# Designing a minibinder for a RelE/ParE family toxin

The target is a type II toxin-antitoxin system RelE/ParE family toxin from Moorena.

Target sequence: MNNSIEVVFDPRAEEDLDAAAQWYAKQSSEAALGFLKEITTVVERISQYPEAYTVVKSQVRRAPTRRFPFYVYYRFDGDRVTVFAVLHIRRAPDAWQMR

Starting binder: MSAEELVREIERQLRETGGKSVTIELDDPTEESLLPFLEFYQSEGGFSALFLLELIQPFQEAKRQGKKLTVTAEYDPSARRFRPRRYEIEARAQ

All structures and outcomes here are computed predictions, untested by experiment.

## 1. L52Y and L53S

The starting binder is our first incumbent, the design to beat. In its third helix, L52 touches target L36 and L53 touches target I39. What happens with L52Y and L53S?

Prediction: The mutant is expected to be a much weaker binder. Y52 reaches target L33 and L36, but S53 loses I39. Serine probably leaves a hydrophobic patch uncovered, though either replacement could be responsible.

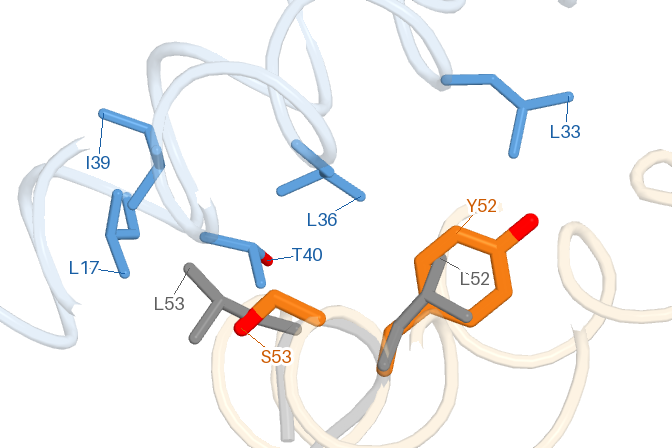
L52Y and L53S near target L33, L36 and I39, with old side chains gray, new ones orange and target residues blue. Here and below, any dashes link polar atoms that lie close in one sampled model; the description keeps to bonds found in a majority of the models.

## 2. Q42N and A49I

Binder Q42 grazes target Q22 and A25, while A49 meets target L17 and hydrogen-bonds through its backbone to D18. Do Q42N and A49I help?

Prediction: We expect a weaker binder. N42 hydrogen-bonds to target D18, but position 49 no longer does, and binder S48 loses target E14. Branched isoleucine may fit poorly here.

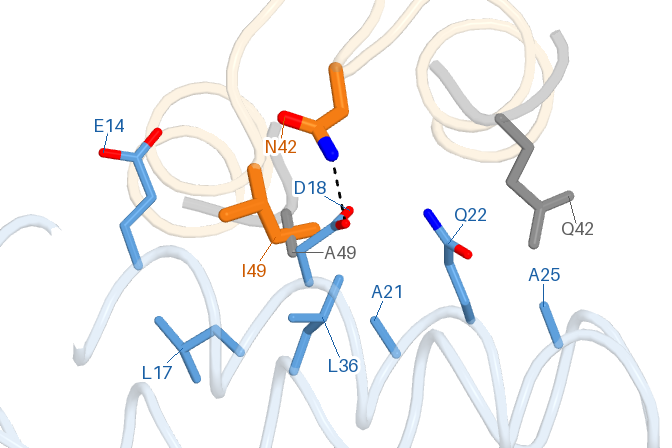
Q42N and A49I near target E14, L17 and D18.

## 3. L35N and E39L

In the second helix, L35 rests against target S29, which binder E39 only brushes. How do L35N and E39L fare?

Prediction: A weaker binder is expected. N35 makes only glancing contact, L39 makes none that lasts, and binder S48 and R81 lose their bonds to target E14. Asparagine may cover less surface than leucine.

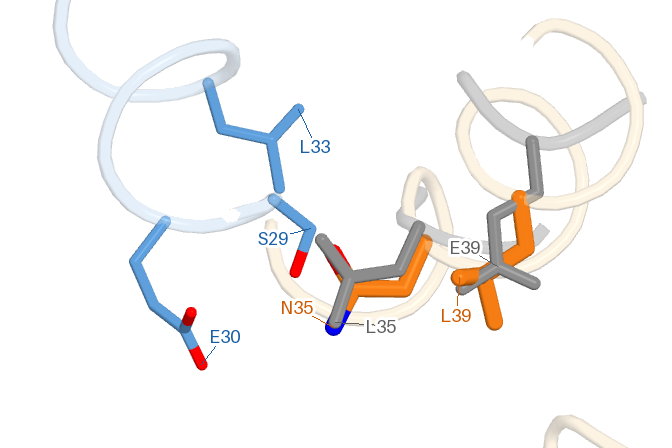
L35N and E39L near target S29, E30 and L33.

## 4. Q60M and R81L

Binder Q60 skims target K37, and R81 forms salt bridges with target E14 and D18. What follows from Q60M and R81L?

Prediction: This pair is expected to make a weaker binder. M60 adds little, and L81 cannot form salt bridges. Removing a positive charge beside acidic residues is the likely cost.

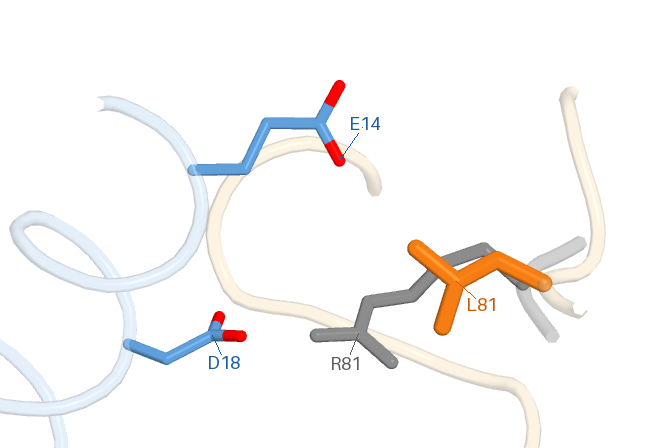
R81L near target E14 and D18.

## 5. L35M and R81Q

Binder L35 lies against target S29, and R81 pairs with target E14 and D18. What about L35M and R81Q?

Prediction: The expected result is a weaker binder. M35 extends to target E30, but Q81 only grazes D18. Polarity without charge may be insufficient at position 81.

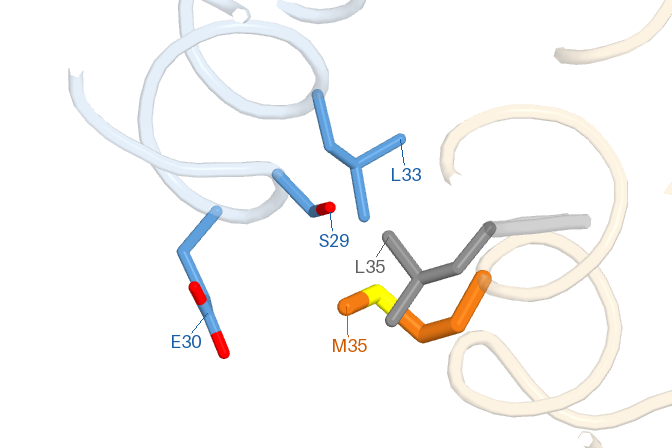
L35M near target S29, E30 and L33.

## 6. E39S and R83F

Binder E39 brushes target S29, while R83, on the third strand, forms a salt bridge with target E14. Where do E39S and R83F lead?

Prediction: They are expected to give a weaker binder. Neither new residue holds a contact, and binder S48 also loses target E14. The missing charge pair plausibly matters.

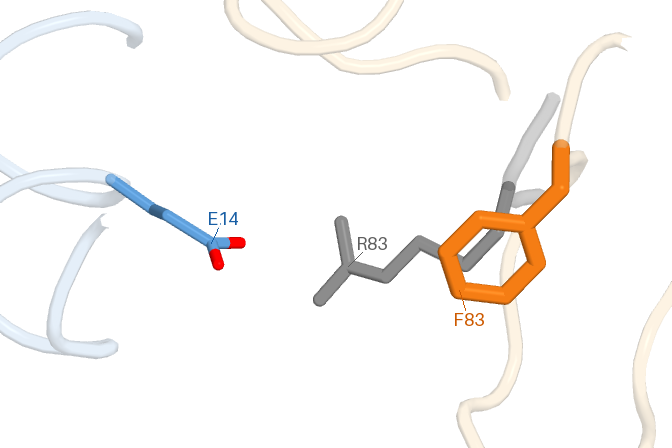
R83F near target E14.

## 7. I10V and E31D

Binder I10 has no lasting target contact, and E31 forms a salt bridge with target K37. Does shortening both, with I10V and E31D, matter?

Prediction: The mutant is expected to bind about as well as the incumbent, which stays. D31 keeps the salt bridge, so either acid seems to serve. Binder S48 loses target E14 here too, so that loss alone need not be costly.

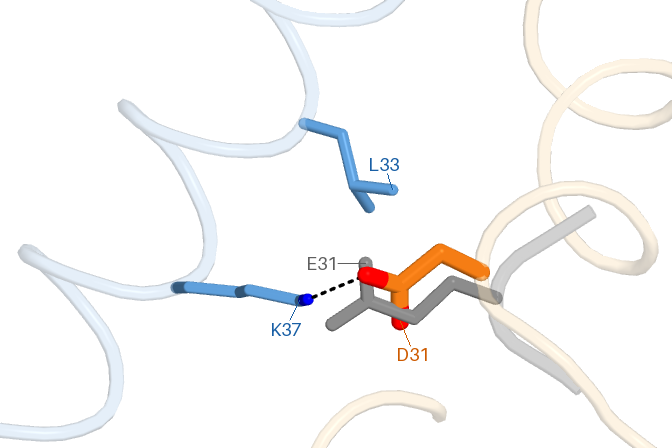
E31D near target L33 and K37.

## 8. A49Y and Q57A

Binder A49 sits against target L17 and D18, and Q57 hydrogen-bonds to target E44. What do A49Y and Q57A do?

Prediction: This mutant is expected to be a stronger binder and becomes the incumbent. Y49 keeps the backbone bond to target D18 and spreads across A21, Q22 and L36. That coverage probably outweighs losing the bond to E44, although the replacements are not tested separately.

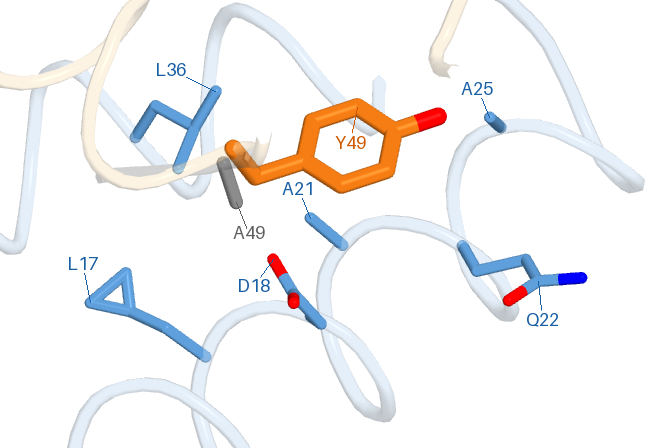
A49Y near target D18, A21, Q22 and L36.

## 9. Y41R and L50R

In the new incumbent, Y41 leans on target D18, and L50 on target F9 and E14. Will Y41R and L50R suit these partly acidic surroundings?

Prediction: A much weaker binder is expected, despite a salt bridge from R41 to target D18. R50 lies against target F9, E14 and L17, where partly burying a charge may be expensive.

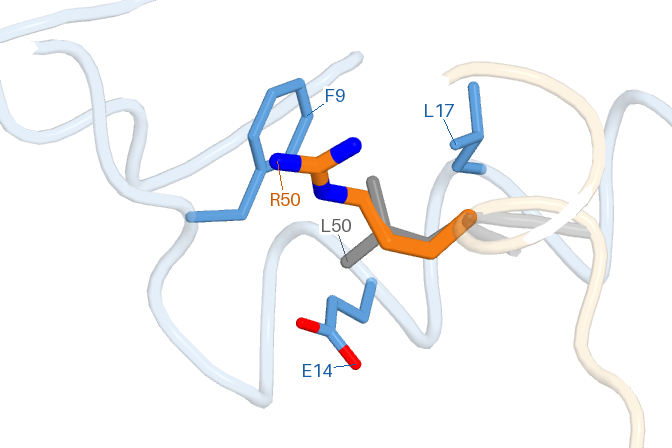
L50R near target F9, E14 and L17.

## 10. Y41W and A57R

Binder Y41 contacts target D18, while A57 hardly reaches target T40 and E44. How do Y41W and A57R compare?

Prediction: We expect a binder of similar strength, so the incumbent stays. R57 gains a salt bridge with target E44 and a hydrogen bond to T41, while W41 loses contact. The effects may cancel.

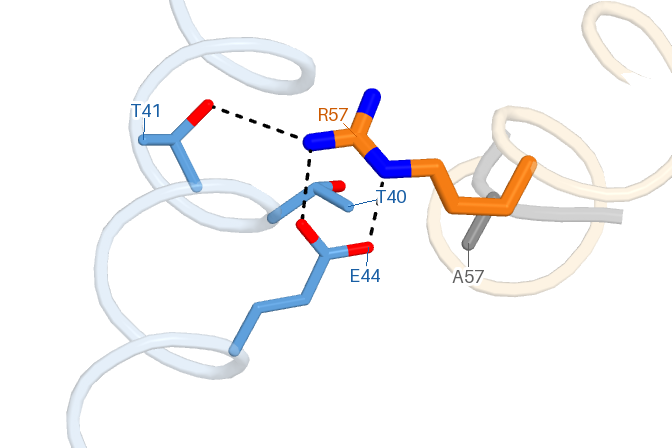
A57R near target T40, T41 and E44.

## 11. E31A and E39H

Binder E31 pairs with target K37, and E39 now has no stable partner. What comes of E31A and E39H?

Prediction: The result is expected to be a much weaker binder. Neither new residue engages the target, the binder shifts, and its L38 leaves target S29 and A32. The salt bridge may help position the second helix.

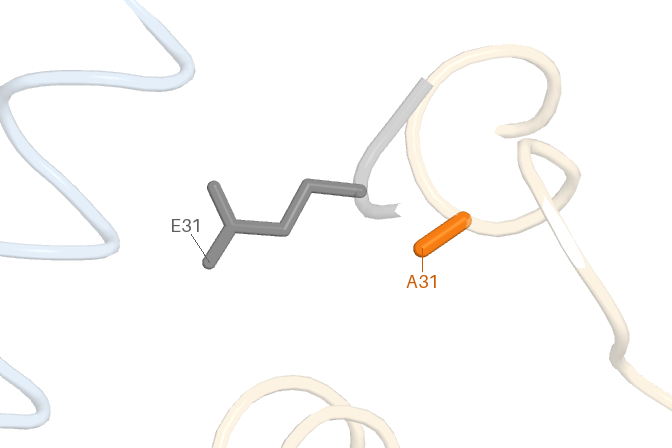
E31A, with the incumbent overlaid on the mutant and no target residue drawn.

## 12. L53F and A57Y

Binder L53 nestles among target F9, L17, L36 and I39, while A57 skims T40 and E44. Is there room for L53F and A57Y?

Prediction: We expect a weaker binder. F53 keeps those contacts and adds target T40, but binder E54 approaches the like-charged target E14, and contacts elsewhere disappear. Bulkier side chains may disturb the fit.

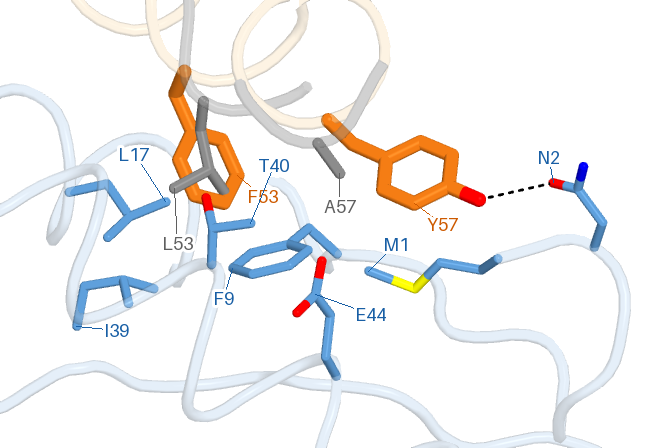
L53F and A57Y near target F9, I39, T40 and E44.

## 13. E39W and L53K

Binder E39 lacks a steady contact, whereas L53 covers the hydrophobic patch around target I39. What should E39W and L53K do?

Prediction: A much weaker binder is expected. The complex cannot be modelled reliably, so contacts offer no explanation. A lysine charge among hydrophobic residues is a plausible cause.

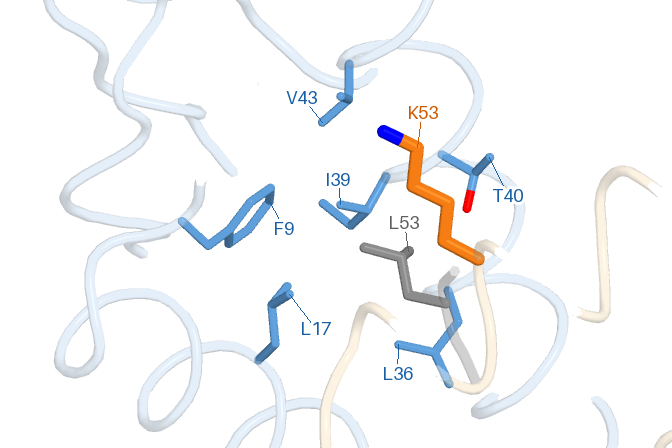
L53K near target F9, L17, L36 and I39.

## 14. L34F and S48A

Binder L34 grazes target L33, and S48, in the loop before the third helix, hydrogen-bonds to target E14. How about L34F and S48A?

Prediction: This mutant is expected to be a much weaker binder, with no dependable placement on the target. Alanine lacks the bonding hydroxyl and phenylalanine adds bulk, but the cause remains unresolved.

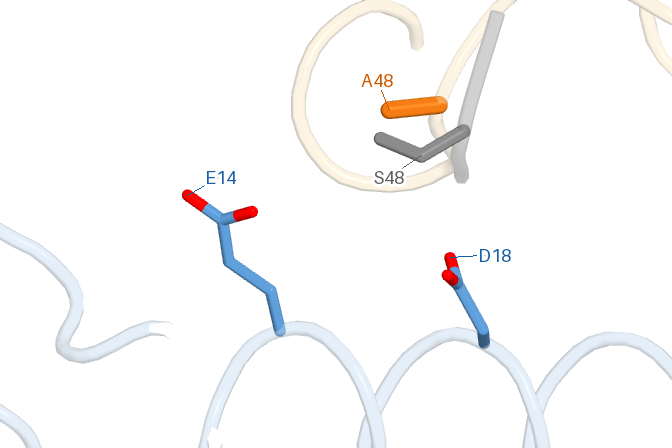
S48A near target E14 and D18.

## 15. L53E and A57L

Binder L53 meets target F9, L17, L36 and I39, and A57 sits near T40 and E44. What if we make L53E and A57L?

Prediction: We expect a much weaker binder, and its position is uncertain. Together with the lysine mutant, this suggests that the patch tolerates neither charge.

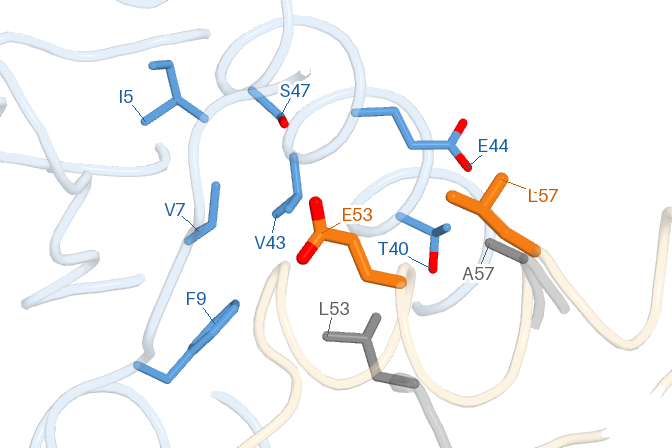
L53E and A57L overlaid on the incumbent's pose, near target F9, T40, V43 and E44.

## 16. E31D and L52A

Binder E31 pairs with target K37, and L52 lies against target L36. What is the effect of E31D and L52A?

Prediction: Together they are expected to make a much weaker binder. D31 retains the salt bridge, but A52 scarcely reaches target L36. Since E31D appeared harmless in mutant 7, losing the leucine is the likelier cause.

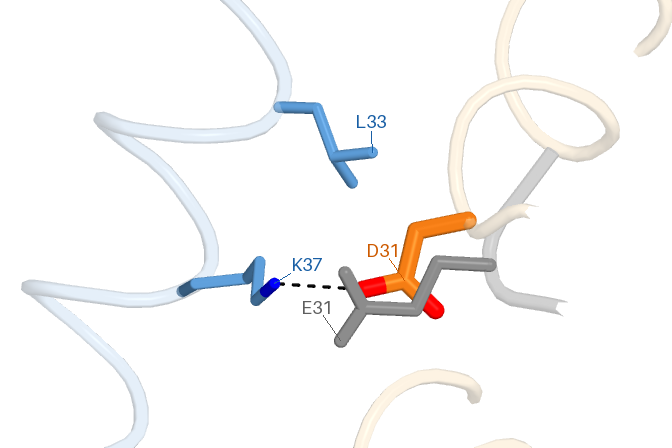
E31D near target L33 and K37.

## 17. L38V and R81K

Binder L38 rests on target S29 and A32, and R81 now forms its salt bridge only with target E14. How do L38V and R81K fare?

Prediction: The mutant is expected to be a stronger binder and becomes the incumbent. V38 keeps both contacts, while binder L35 gains target E30 and binder I56 gains target L33. Valine may let the helices settle closer. K81 only brushes target E14 but, unlike leucine or glutamine, preserves the positive charge. Neither replacement can take sole credit.

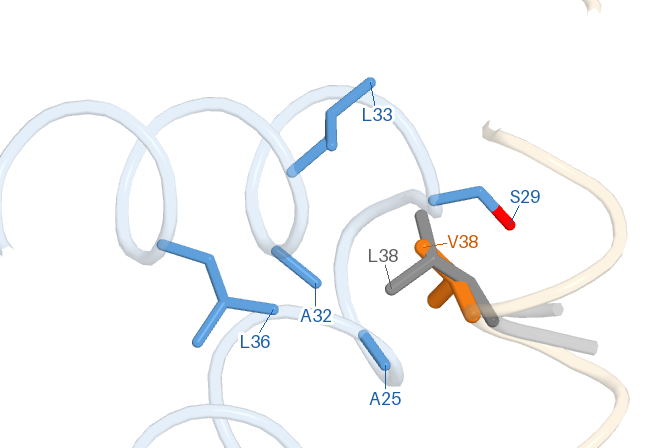
L38V near target S29, A32 and L33.

## 18. Y41R and Y49A

Binder Y41 touches target D18 and Q22, and Y49 spans D18, A21, Q22 and L36. What happens with Y41R and Y49A?

Prediction: A weaker binder is expected. R41 forms a salt bridge with target D18, but A49 gives up A21 and Q22. This fits a useful role for Y49, though Y41R may share the blame.

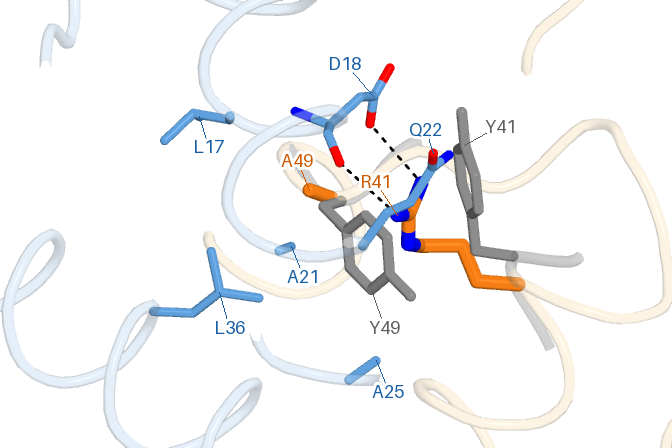
Y41R and Y49A near target D18, A21 and Q22.

## What this target wants

The best design, mutant 17, carries L38V, A49Y, Q57A and R81K and is expected to be a much stronger binder than the starting design.

Final binder: MSAEELVREIERQLRETGGKSVTIELDDPTEESLLPFVEFYQSEGGFSYLFLLELIAPFQEAKRQGKKLTVTAEYDPSARKFRPRRYEIEARAQ

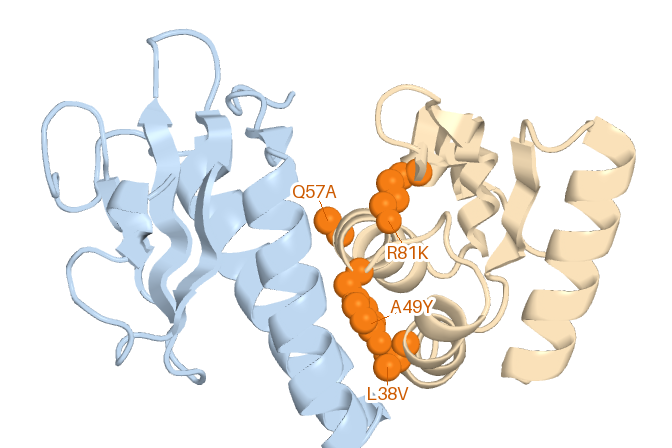
The final complex, with the target pale blue, the binder pale orange and side chains that differ from the start as orange spheres.

Because replacements come in pairs, preferences at single positions are inferences. The predictions favor a hydrophobic center, with binder L50, L52, L53 and I56 covering target F9, L17, L36 and I39. Beside it, they favor tyrosine at binder position 49, reaching target A21 and Q22, and the compact V38 with L35 around target S29.

At the edges, they favor an acid at binder position 31 facing target K37, and S48, R83 and a positive residue at 81 near target E14. Position 57 appears not to need a bond to target E44. The predictions argue against charge at binder positions 50 and 53, shrinking L52 or L53, enlarging L53, and trading Y41 for arginine to gain a salt bridge.